# Mutating a nanobody at a loop-rich site on GrdX

A binding site made of loops and helix edges poses a mixed chemical problem. On the GrdX protein from Pyramidobacter, this one offered backbone groups, charged side chains and nonpolar patches side by side. A binder has to fit that uneven surface while compensating each polar group it buries for the water it loses.

The target sequence was: MSCRFILLTNNPRYKDRADLPVQFVDGAGRDVIAAGRDLIHKGWVLQNHPLYGNFRPHQQPFRTLLLKKDEKSGFDEYGLNLIEEAGLVYANDPHPLTPAQTPPRMSADCSEIDFELMKETLLKNDLIR

The starting nanobody (VHH) was: EVQLVESGGRLVRTGGSLRLSCAASGYTFSRYPMGWFRQAPGKEREVVAAIDGRGRFTWYADSVKGRFTISRDNAKNTVYLQMNSLKPEDTAVYYCARAASPADVPNFRSGYDYWGQGTQVTVSS

Computed backbone of the complex, before any changes:
């Protein structure tokens, strides 16, 4: 009857956003990608490009995905293809950044950039004003 | 052989509108993201807009957001750039390009492996 959303992220900027359907991933950007892939296999439909912002894994420790599911959602074959390719980008990066290894100042900046890049997607889906 | 042919560039007045087209051949068009770039005299080629293979996701440079729209018609193997509210600083040669990877929608030049010849857009004051 209604659609549901998951905002899948390792970005701590979202931890105190009780107004958003956050599913926090305590891990690296590659772990967010892997969890998103699993959600697509469970019928969730990808709402943003998994490589949005054009930051490479060694440039950005955070990754945020919005997924949507409703009664009419079919299998997101295209979304699966995109997220599998994003997984390869992460696997092939020789020095991926992780949140644990990112200095606090850089982490704060990267966290805010990731949040700002998601605003258009959240607006399109009426999750923020 | 991969070929990209731009068309539609011309002289327009400030505030005017223009639609560019890029006809693609020689590959499975719908598999690959496409981008529009521009190059003004004496400047480096810069990305303007990009679109994924199915037209599901788009990206725009801040300088053109709200004024330009990238789209594609996979049945006609064509990518478009609708340009509204044109400014003199939009004057450039516009190029379409094919992304090197089906998975990536790059906003940078080295992410693209095939390019068209370019079409001139001139915006007069």
């Amino acid at each position: 009857m209604s659609c549901r959303f998951i905002l899948l992220t390792n970005n701590p900027r979202y931890k105190d956003r009780a107004d958003l359907p956050v599913q926090f991933v305590d891990g690296a950007g590659r772990d967010v990608i892997a969890a998103g892939r699993d959600l697509i296999h469970k019928g969730w439909v990808l709402q943003n490009h998994p490589l949005y912002g054009n930051f490479r894994p060694h440039q950005q420790p955070f990754r945020t995905l919005l997924l949507k599911k409703d009664e009419k959602s079919g299998f997101d074959e295209y979304g699966l293809n995109l997220i599998e390719e994003a997984g390869l980008v992460y696997a092939n990066d020789p020095h991926p950044l992780t949140p644990a290894q990112t200095p606090p100042r850089m982490s704060a900046d990267c966290s805010e950039i990731d949040f700002e890049l998601m605003k258009e997607t959240l607006l399109k889906n009426d999750l923020i004003r | 052989e991969v070929q990209l042919v731009e068309s539609g560039g011309r002289l327009v007045r400030t505030g005017g509108s223009l639609r560019l087209s890029c006809a693609a051949s020689g590959y499975t068009f719908s598999r690959y993201p496409m981008g529009w770039f521009r190059q003004a005299p004496g400047k480096e080629r810069e990305v303007v807009a990009a679109i994924d293979g199915r037209g599901r996701f788009t990206w725009y440079a801040d300088s053109v957001k709200g004024r330009f729209t990238i789209s594609r018609d996979n049945a006609k193997n064509t990518v478009y750039l609708q340009m509204n509210s044109l400014k003199p600083e939009d004057t450039a040669v516009y190029y379409c390009a094919r992304a090197a990877s089906p998975a990536d929608v790059p906003n940078f030049r080295s992410g693209y492996d095939y390019w068209g010849q370019g079409t001139q857009v001139t915006v007069s004051s």

Numbering is sequential along each chain and follows no antibody scheme. All structures and binding outcomes here were computed rather than measured.

In the starting model, the binder's CDR2 loop lay against target residues Leu46 to His49, Asp76, Tyr78 and Leu82, while CDR3 reached target His49, Asn54 and Arg56. Each mutant was made from, and compared with, the best design so far, called the reference.

## D52W

Binder Asp52, in CDR2, hydrogen-bonded to target Tyr78 and rested against it. Bearing the D52W substitution, the binder was predicted to bind much less strongly. The mutant could not be placed reliably on the target. The indole probably could neither fit the space nor replace the carboxylate as a hydrogen-bond acceptor. The starting design remained the reference.

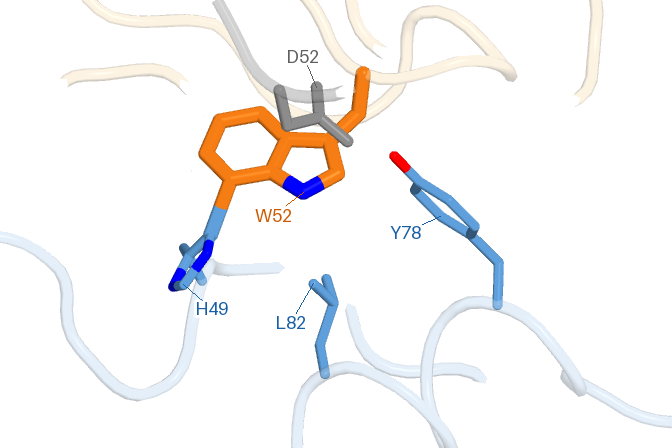
D52W near target His49, Tyr78 and Leu82, with the old side chain gray, the new one orange and target residues blue. These views use one predicted model apiece and draw its polar contacts as dashes; only those that persist from model to model count as bonds in the text.

## R56H

Binder Arg56, also in CDR2, formed a salt bridge with target Asp76, hydrogen-bonded to the Leu46 backbone and lay against Tyr78. R56H made for a far worse predicted binder and was dropped. No dependable binding mode emerged. Histidine, shorter and mostly neutral, presumably lacked the reach and charge to serve those partners.

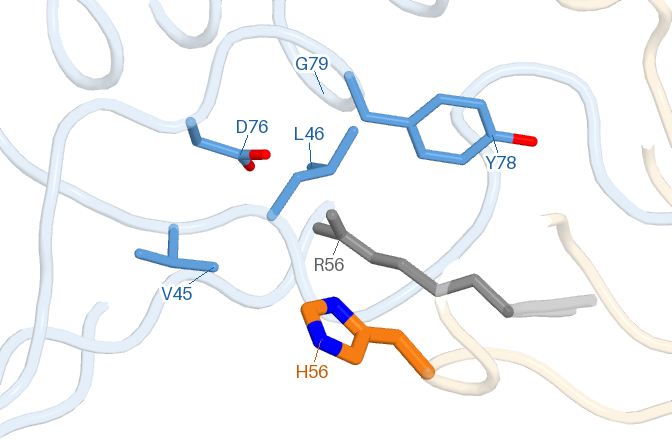
R56H beside target Leu46, Asp76 and Tyr78.

## R56W/D104E

This pair altered binder Arg56, the partner of target Asp76, and CDR3 Asp104, which formed a salt bridge with the target's own Arg56. Together the mutations greatly weakened predicted affinity, and neither was kept. The modelled complex was uncertain. Loss of the binder's arginine would fit the R56H result, although the two effects were not separated.

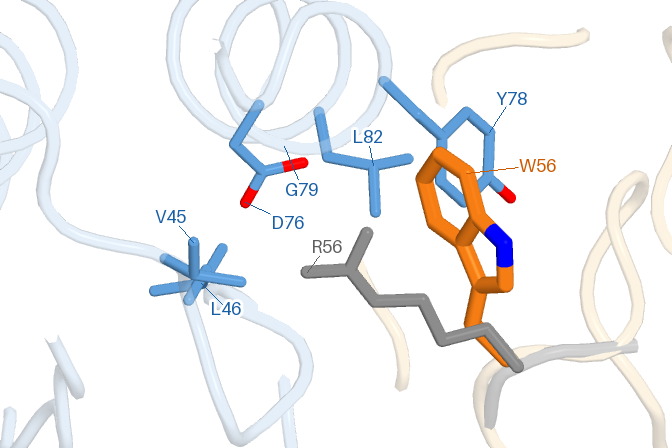
R56W laid onto the earlier design's pose, near target Leu46, Asp76 and Tyr78.

## F57Q

Binder Phe57, in CDR2, nestled against target Gln47, Asn48, His49 and Leu82. With F57Q, the binder was expected to bind far less strongly, so phenylalanine stayed. The model gave no trustworthy placement. A flexible polar amide was probably a poor substitute for a broad ring spanning the target's loop and helix.

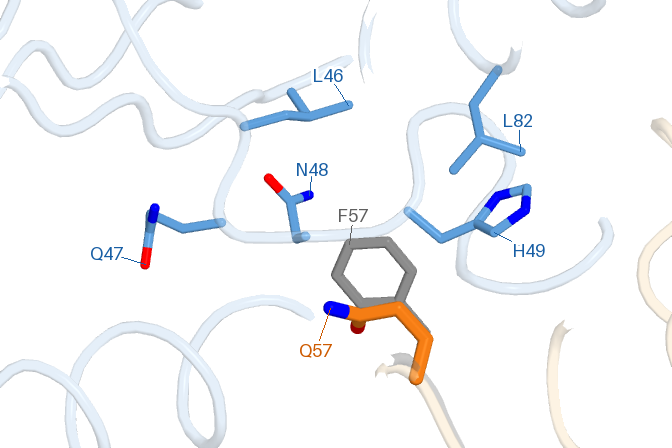
F57Q overlaid on the earlier pose, among target Gln47, Asn48, His49 and Leu82.

## G53A/F57R

Binder Gly53 only grazed target Tyr78, while Phe57 covered the patch around target His49 and Leu82. G53A/F57R made for a much poorer binder in the prediction and was set aside. Its position on the target was unresolved. Burying a charge in place of the ring may have been costly, though the added methyl at position 53 could also have strained the loop.

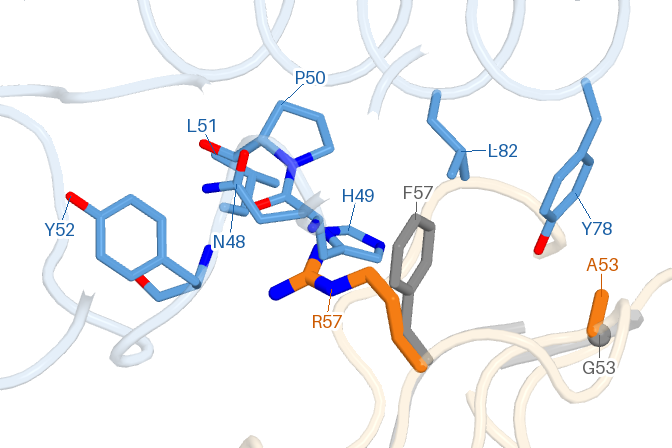
G53A/F57R overlaid on the earlier pose, near target Asn48, His49, Tyr78 and Leu82.

## D104Y

Binder Asp104 met the target through its salt bridge with target Arg56. D104Y greatly improved predicted affinity, and this mutant became the reference.

Tyr104 gave up the ion pair and settled against target Leu51, Asn54, Arg56 and Val89. An exposed salt bridge often yields little, because water already solvates both charges well. The ring probably gained more by covering nonpolar surface while still lying against the arginine.

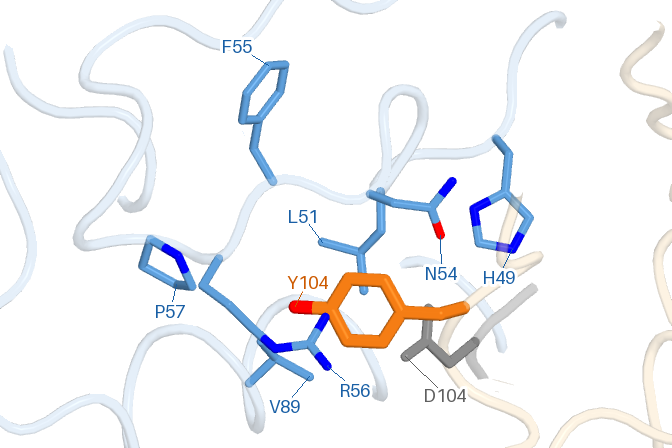
D104Y among target Leu51, Asn54, Arg56 and Val89.

## V105L/N107F

In CDR3, Val105 touched target His49 and hydrogen-bonded through its backbone to target Asn54, which also bonded to binder Asn107. Bearing V105L/N107F, the binder was predicted to bind much more strongly. Both mutations joined D104Y in the reference.

Leu105 kept the His49 contact and paired its backbone with those of target Leu51 and Gly53. Phe107 lay against target Tyr52, Gly53 and Leu117. Binder Phe108 left target Asn54, while framework Tyr60 and Lys65 met target Glu120, Tyr60 through a backbone hydrogen bond as well. CDR3 seemed to have reseated itself, trading bonds to Asn54 for backbone pairing and nonpolar burial. This comparison could not divide the credit between the mutations.

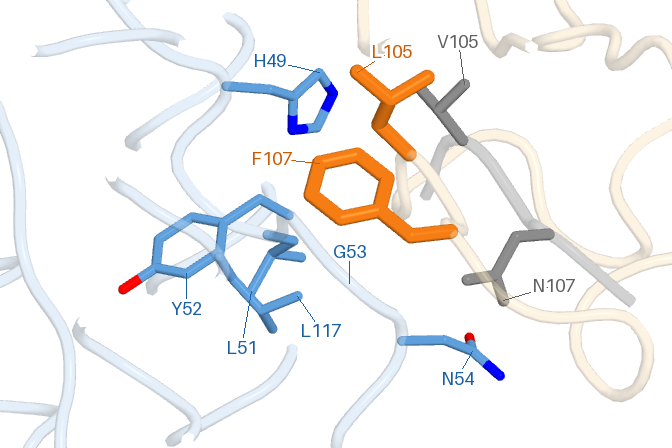
V105L/N107F beside target His49, Leu51, Tyr52, Gly53 and Leu117.

## P106N

Binder Pro106 rested on target Asn54. P106N made for a worse predicted binder, and proline was retained. Asn106 kept the contact and added a hydrogen bond, and binder Phe108 returned to Asn54. However, binder Tyr104 lost target Arg56, and binder Tyr60 lost target Glu120. Proline's restricted backbone probably held CDR3 in a shape worth more than the extra bond.

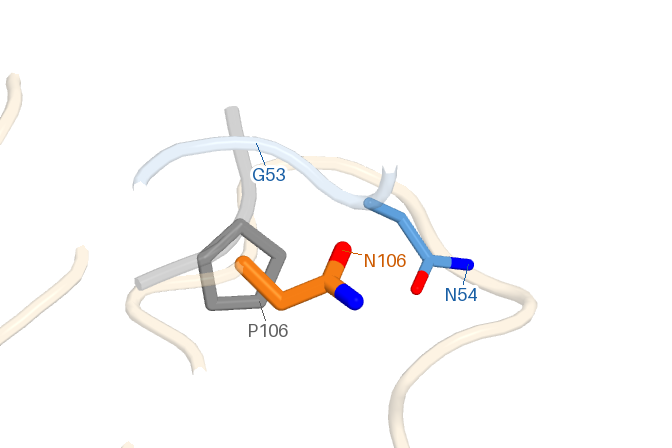
P106N next to target Gly53 and Asn54.

## S110G

Binder Ser110, further along CDR3, only brushed target Asn54. S110G left predicted affinity about as it was, and the reference did not change. Glycine was just as peripheral. Packing of binder Tyr60 against target Glu120 and of binder Phe108 against target Leu117 disappeared, suggesting that those contacts contributed little.

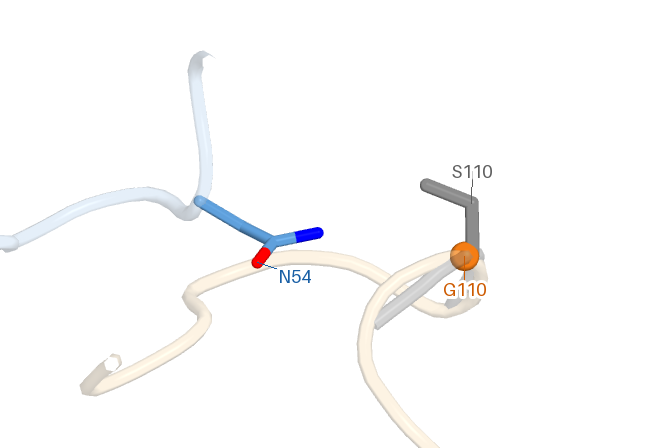
S110G next to target Asn54.

## Y104A

Binder Tyr104 spanned target Leu51, Asn54, Arg56 and Val89. With Y104A, the binder was modelled as binding less strongly, so tyrosine stayed. Alanine still touched Leu51 and Asn54 but fell short of Arg56 and Val89. The outer part of the tyrosine side chain therefore appeared to do useful work.

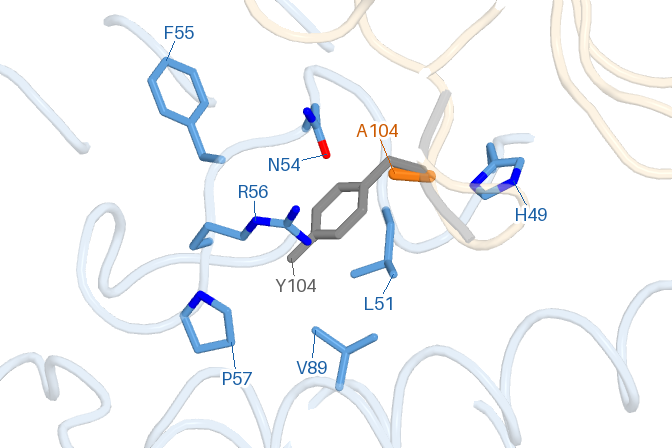
Y104A among target Leu51, Asn54, Arg56 and Val89.

## F57Q/G111N

In the reference, binder Phe57 contacted target Leu46 to His49 and Leu82, while CDR3 Gly111 scarcely reached target Asn54. F57Q/G111N gave a far worse predicted binder and was not kept. No reliable complex was obtained. F57Q had done the same alone, making it the likelier cause and suggesting that the altered CDR3 could not make up for it.

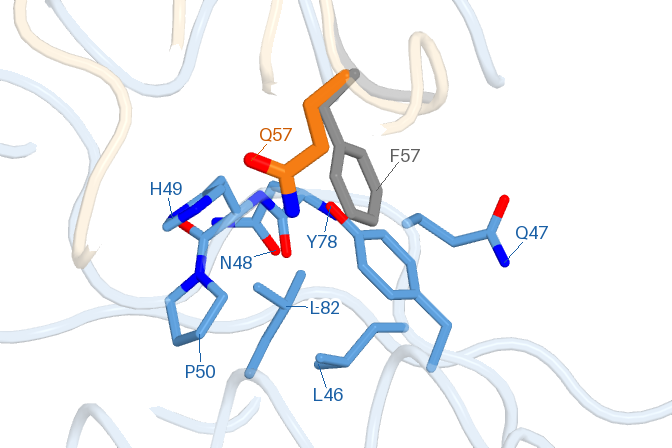
F57Q overlaid on the earlier pose, near target Leu46, Gln47, Asn48, His49 and Leu82.

## D52Y

Binder Asp52 still hydrogen-bonded to target Tyr78. D52Y sharply weakened predicted affinity and was discarded. The model could not settle on a placement. Tyrosine can form hydrogen bonds, but its hydroxyl lies much farther from the backbone. As with tryptophan, a large ring probably did not suit a position occupied by a short acceptor.

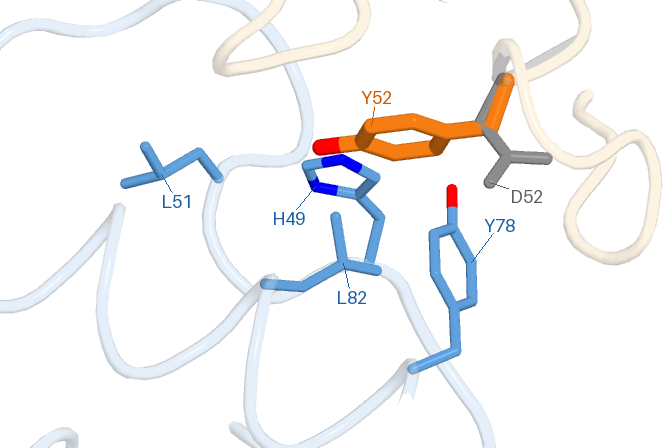
D52Y overlaid on the earlier pose, near target His49, Tyr78 and Leu82.

## Y104S/L105V

Binder Tyr104 covered the patch between target Leu51 and Val89, while Leu105 touched target His49 and bonded to the target's backbone. Carrying Y104S/L105V, the binder was predicted to bind far less strongly, and the reference stood.

Ser104 contacted only target Asn54, with a hydrogen bond, and binder Phe108 lost target Gly53 and Leu117. Val105 preserved both the His49 contact and the backbone pairing, so neither required leucine. Lost packing at position 104 was a likely cause, though the smaller valine may have contributed.

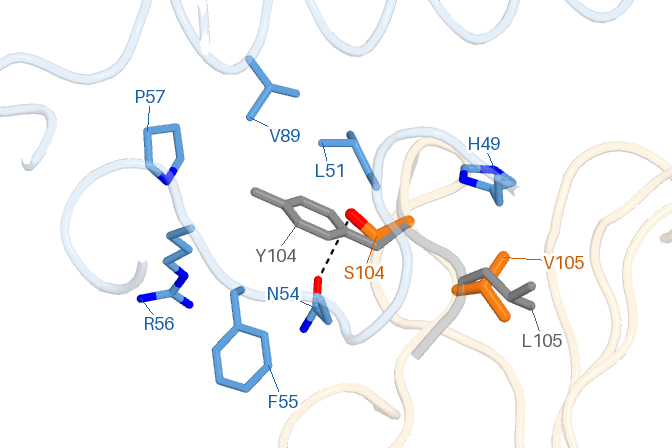
Y104S/L105V near target His49, Leu51, Asn54, Arg56 and Val89.

## A103W/L105Q

Binder Ala103 sat at the fringe of target His49, Leu51 and Val89, and Leu105 leaned on His49. A103W/L105Q made for a worse binder by prediction and was not carried forward.

Trp103 reached target Glu85, and Gln105 kept leucine's contacts. Binder Lys65 gained a salt bridge with target Glu120, but binder Tyr60 lost that residue and Phe108 lost target Gly53. The bulky indole may have shifted the binder, or glutamine may have been costly to bury. The contacts did not distinguish these explanations.

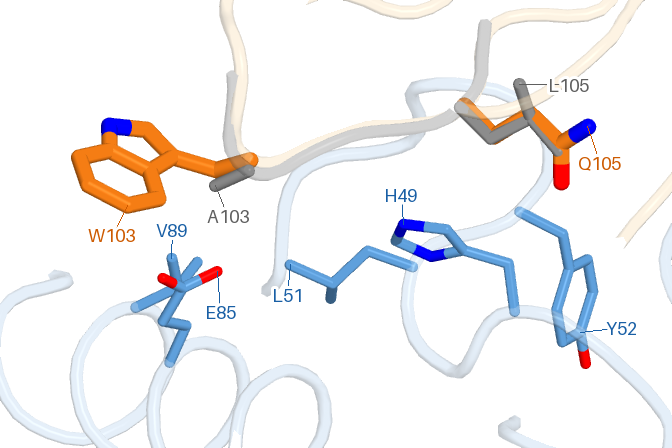
A103W/L105Q near target His49, Leu51, Glu85 and Val89.

## Y104I

Here isoleucine replaced the binder ring that lay across target Leu51, Asn54, Arg56 and Val89. Y104I weakened predicted affinity and was dropped. Ile104 held all of those partners except Val89, and binder Ser110 gained a hydrogen bond to target Asn54. Nonpolar character alone seemed insufficient without tyrosine's length and flat face.

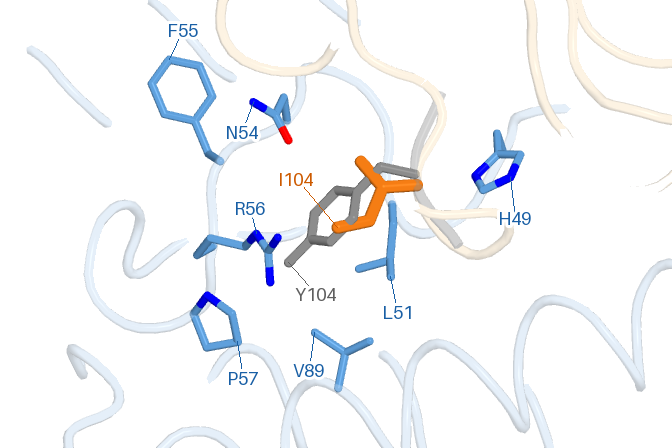
Y104I among target Leu51, Asn54, Arg56 and Val89.

## R56Y/F57V

Binder Arg56 engaged target Leu46, Asp76 and Tyr78, and its neighbour Phe57 covered the adjoining loop and Leu82. Bearing R56Y/F57V, the binder was expected to bind much less strongly, and neither mutation was kept. No credible arrangement of the complex emerged. Removing both the charge and the Phe57 ring probably undid the CDR2 anchor, in line with earlier single mutations at each position.

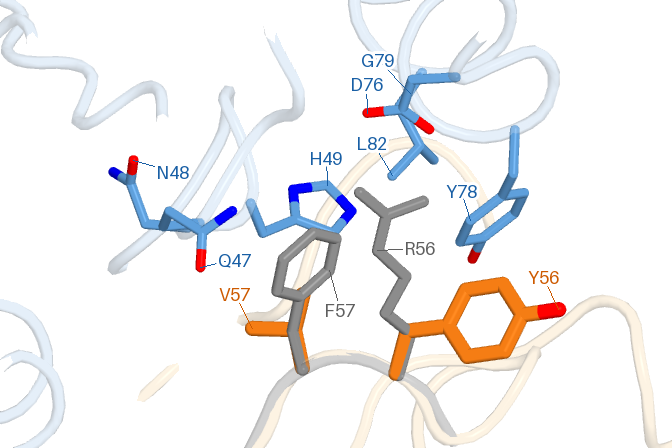
R56Y/F57V overlaid on the earlier pose, near target His49, Asp76, Tyr78 and Leu82.

## Y104E

Glutamate replaced binder Tyr104, which lay against target Arg56 as well as Leu51, Asn54 and Val89. Y104E made for a far worse predicted binder, leaving the reference unchanged.

Glu104 formed a salt bridge with target Arg56 and still touched Leu51, but it lost Asn54 and Val89. Binder Phe108 also lost target Leu117. Like the original aspartate, glutamate probably gained too little from the ion pair to offset placing a charge on a partly nonpolar patch.

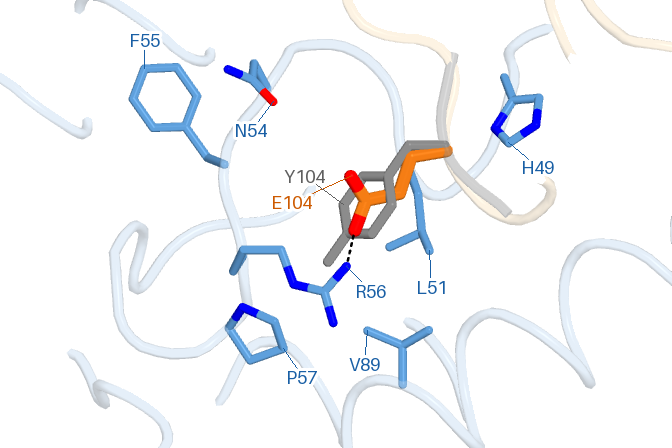
Y104E among target Leu51, Asn54, Arg56 and Val89.

## F107L

Binder Phe107 contacted target Tyr52, Gly53 and Leu117. F107L lowered predicted affinity, so phenylalanine stayed. Leu107 kept Tyr52 and Gly53, and binder Leu105 now touched target Tyr52 too. However, neither Leu107 nor Phe108 reached Leu117, and binder Tyr60 no longer rested on target Glu120. The longer ring probably served to bridge the target's loop and the helix carrying Leu117.

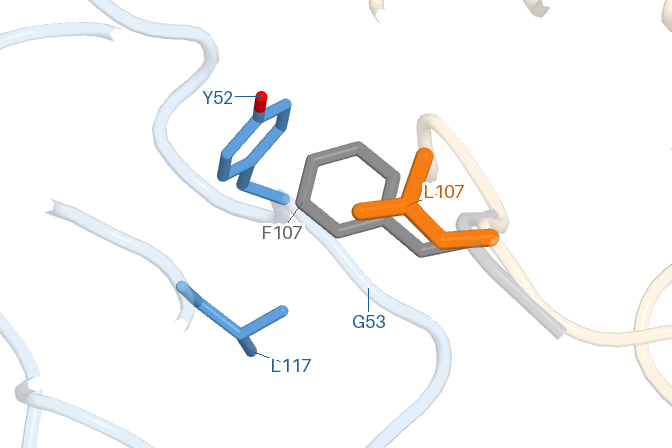
F107L beside target Tyr52, Gly53 and Leu117.

## The resulting design

The best-ranked design was D104Y/V105L/N107F. It was predicted to bind far more strongly than the start, and its interface was modelled with confidence.

Its sequence was: EVQLVESGGRLVRTGGSLRLSCAASGYTFSRYPMGWFRQAPGKEREVVAAIDGRGRFTWYADSVKGRFTISRDNAKNTVYLQMNSLKPEDTAVYYCARAASPAYLPFFRSGYDYWGQGTQVTVSS

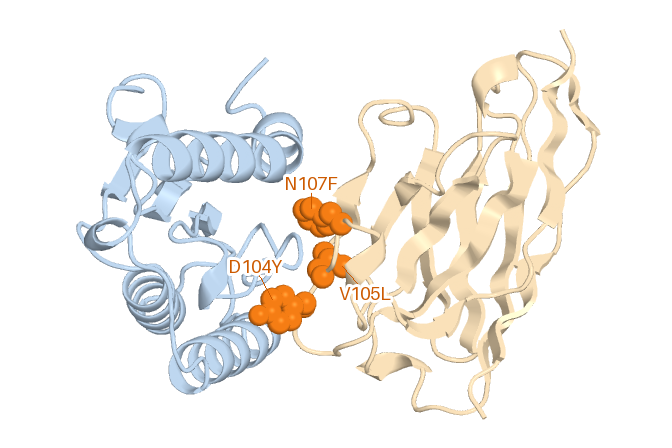
The whole final complex, with the target pale blue, the binder pale orange and the D104Y/V105L/N107F side chains as orange spheres.

## What this target wants from a binder

In CDR2, the predictions favored a short acceptor, Asp52, for target Tyr78, and a long cation, Arg56, for target Asp76 and the Leu46 backbone. Beside them they favored the ring of Phe57 over target Leu46 to His49 and Leu82. Every mutant that altered any of these binder residues ranked far lower, although close substitutes such as lysine for arginine went untested.

In CDR3, they favored aromatic side chains long enough to link the target's loop to its helices, with Tyr104 reaching target Val89 and Phe107 reaching target Leu117. Between these, they favored proline at 106 and a residue at 105 whose backbone paired with target Leu51 and Gly53. Leucine filled that role in the best design, but its own contribution was never isolated. Binder position 110 tolerated glycine.

The predictions argued against bulky rings at binder position 52, loss of the charge at 56 or the ring at 57, and small, aliphatic or acidic residues at 104. On the CDR3 side of this site, they did not favor gaining a hydrogen bond or salt bridge at the expense of broad packing.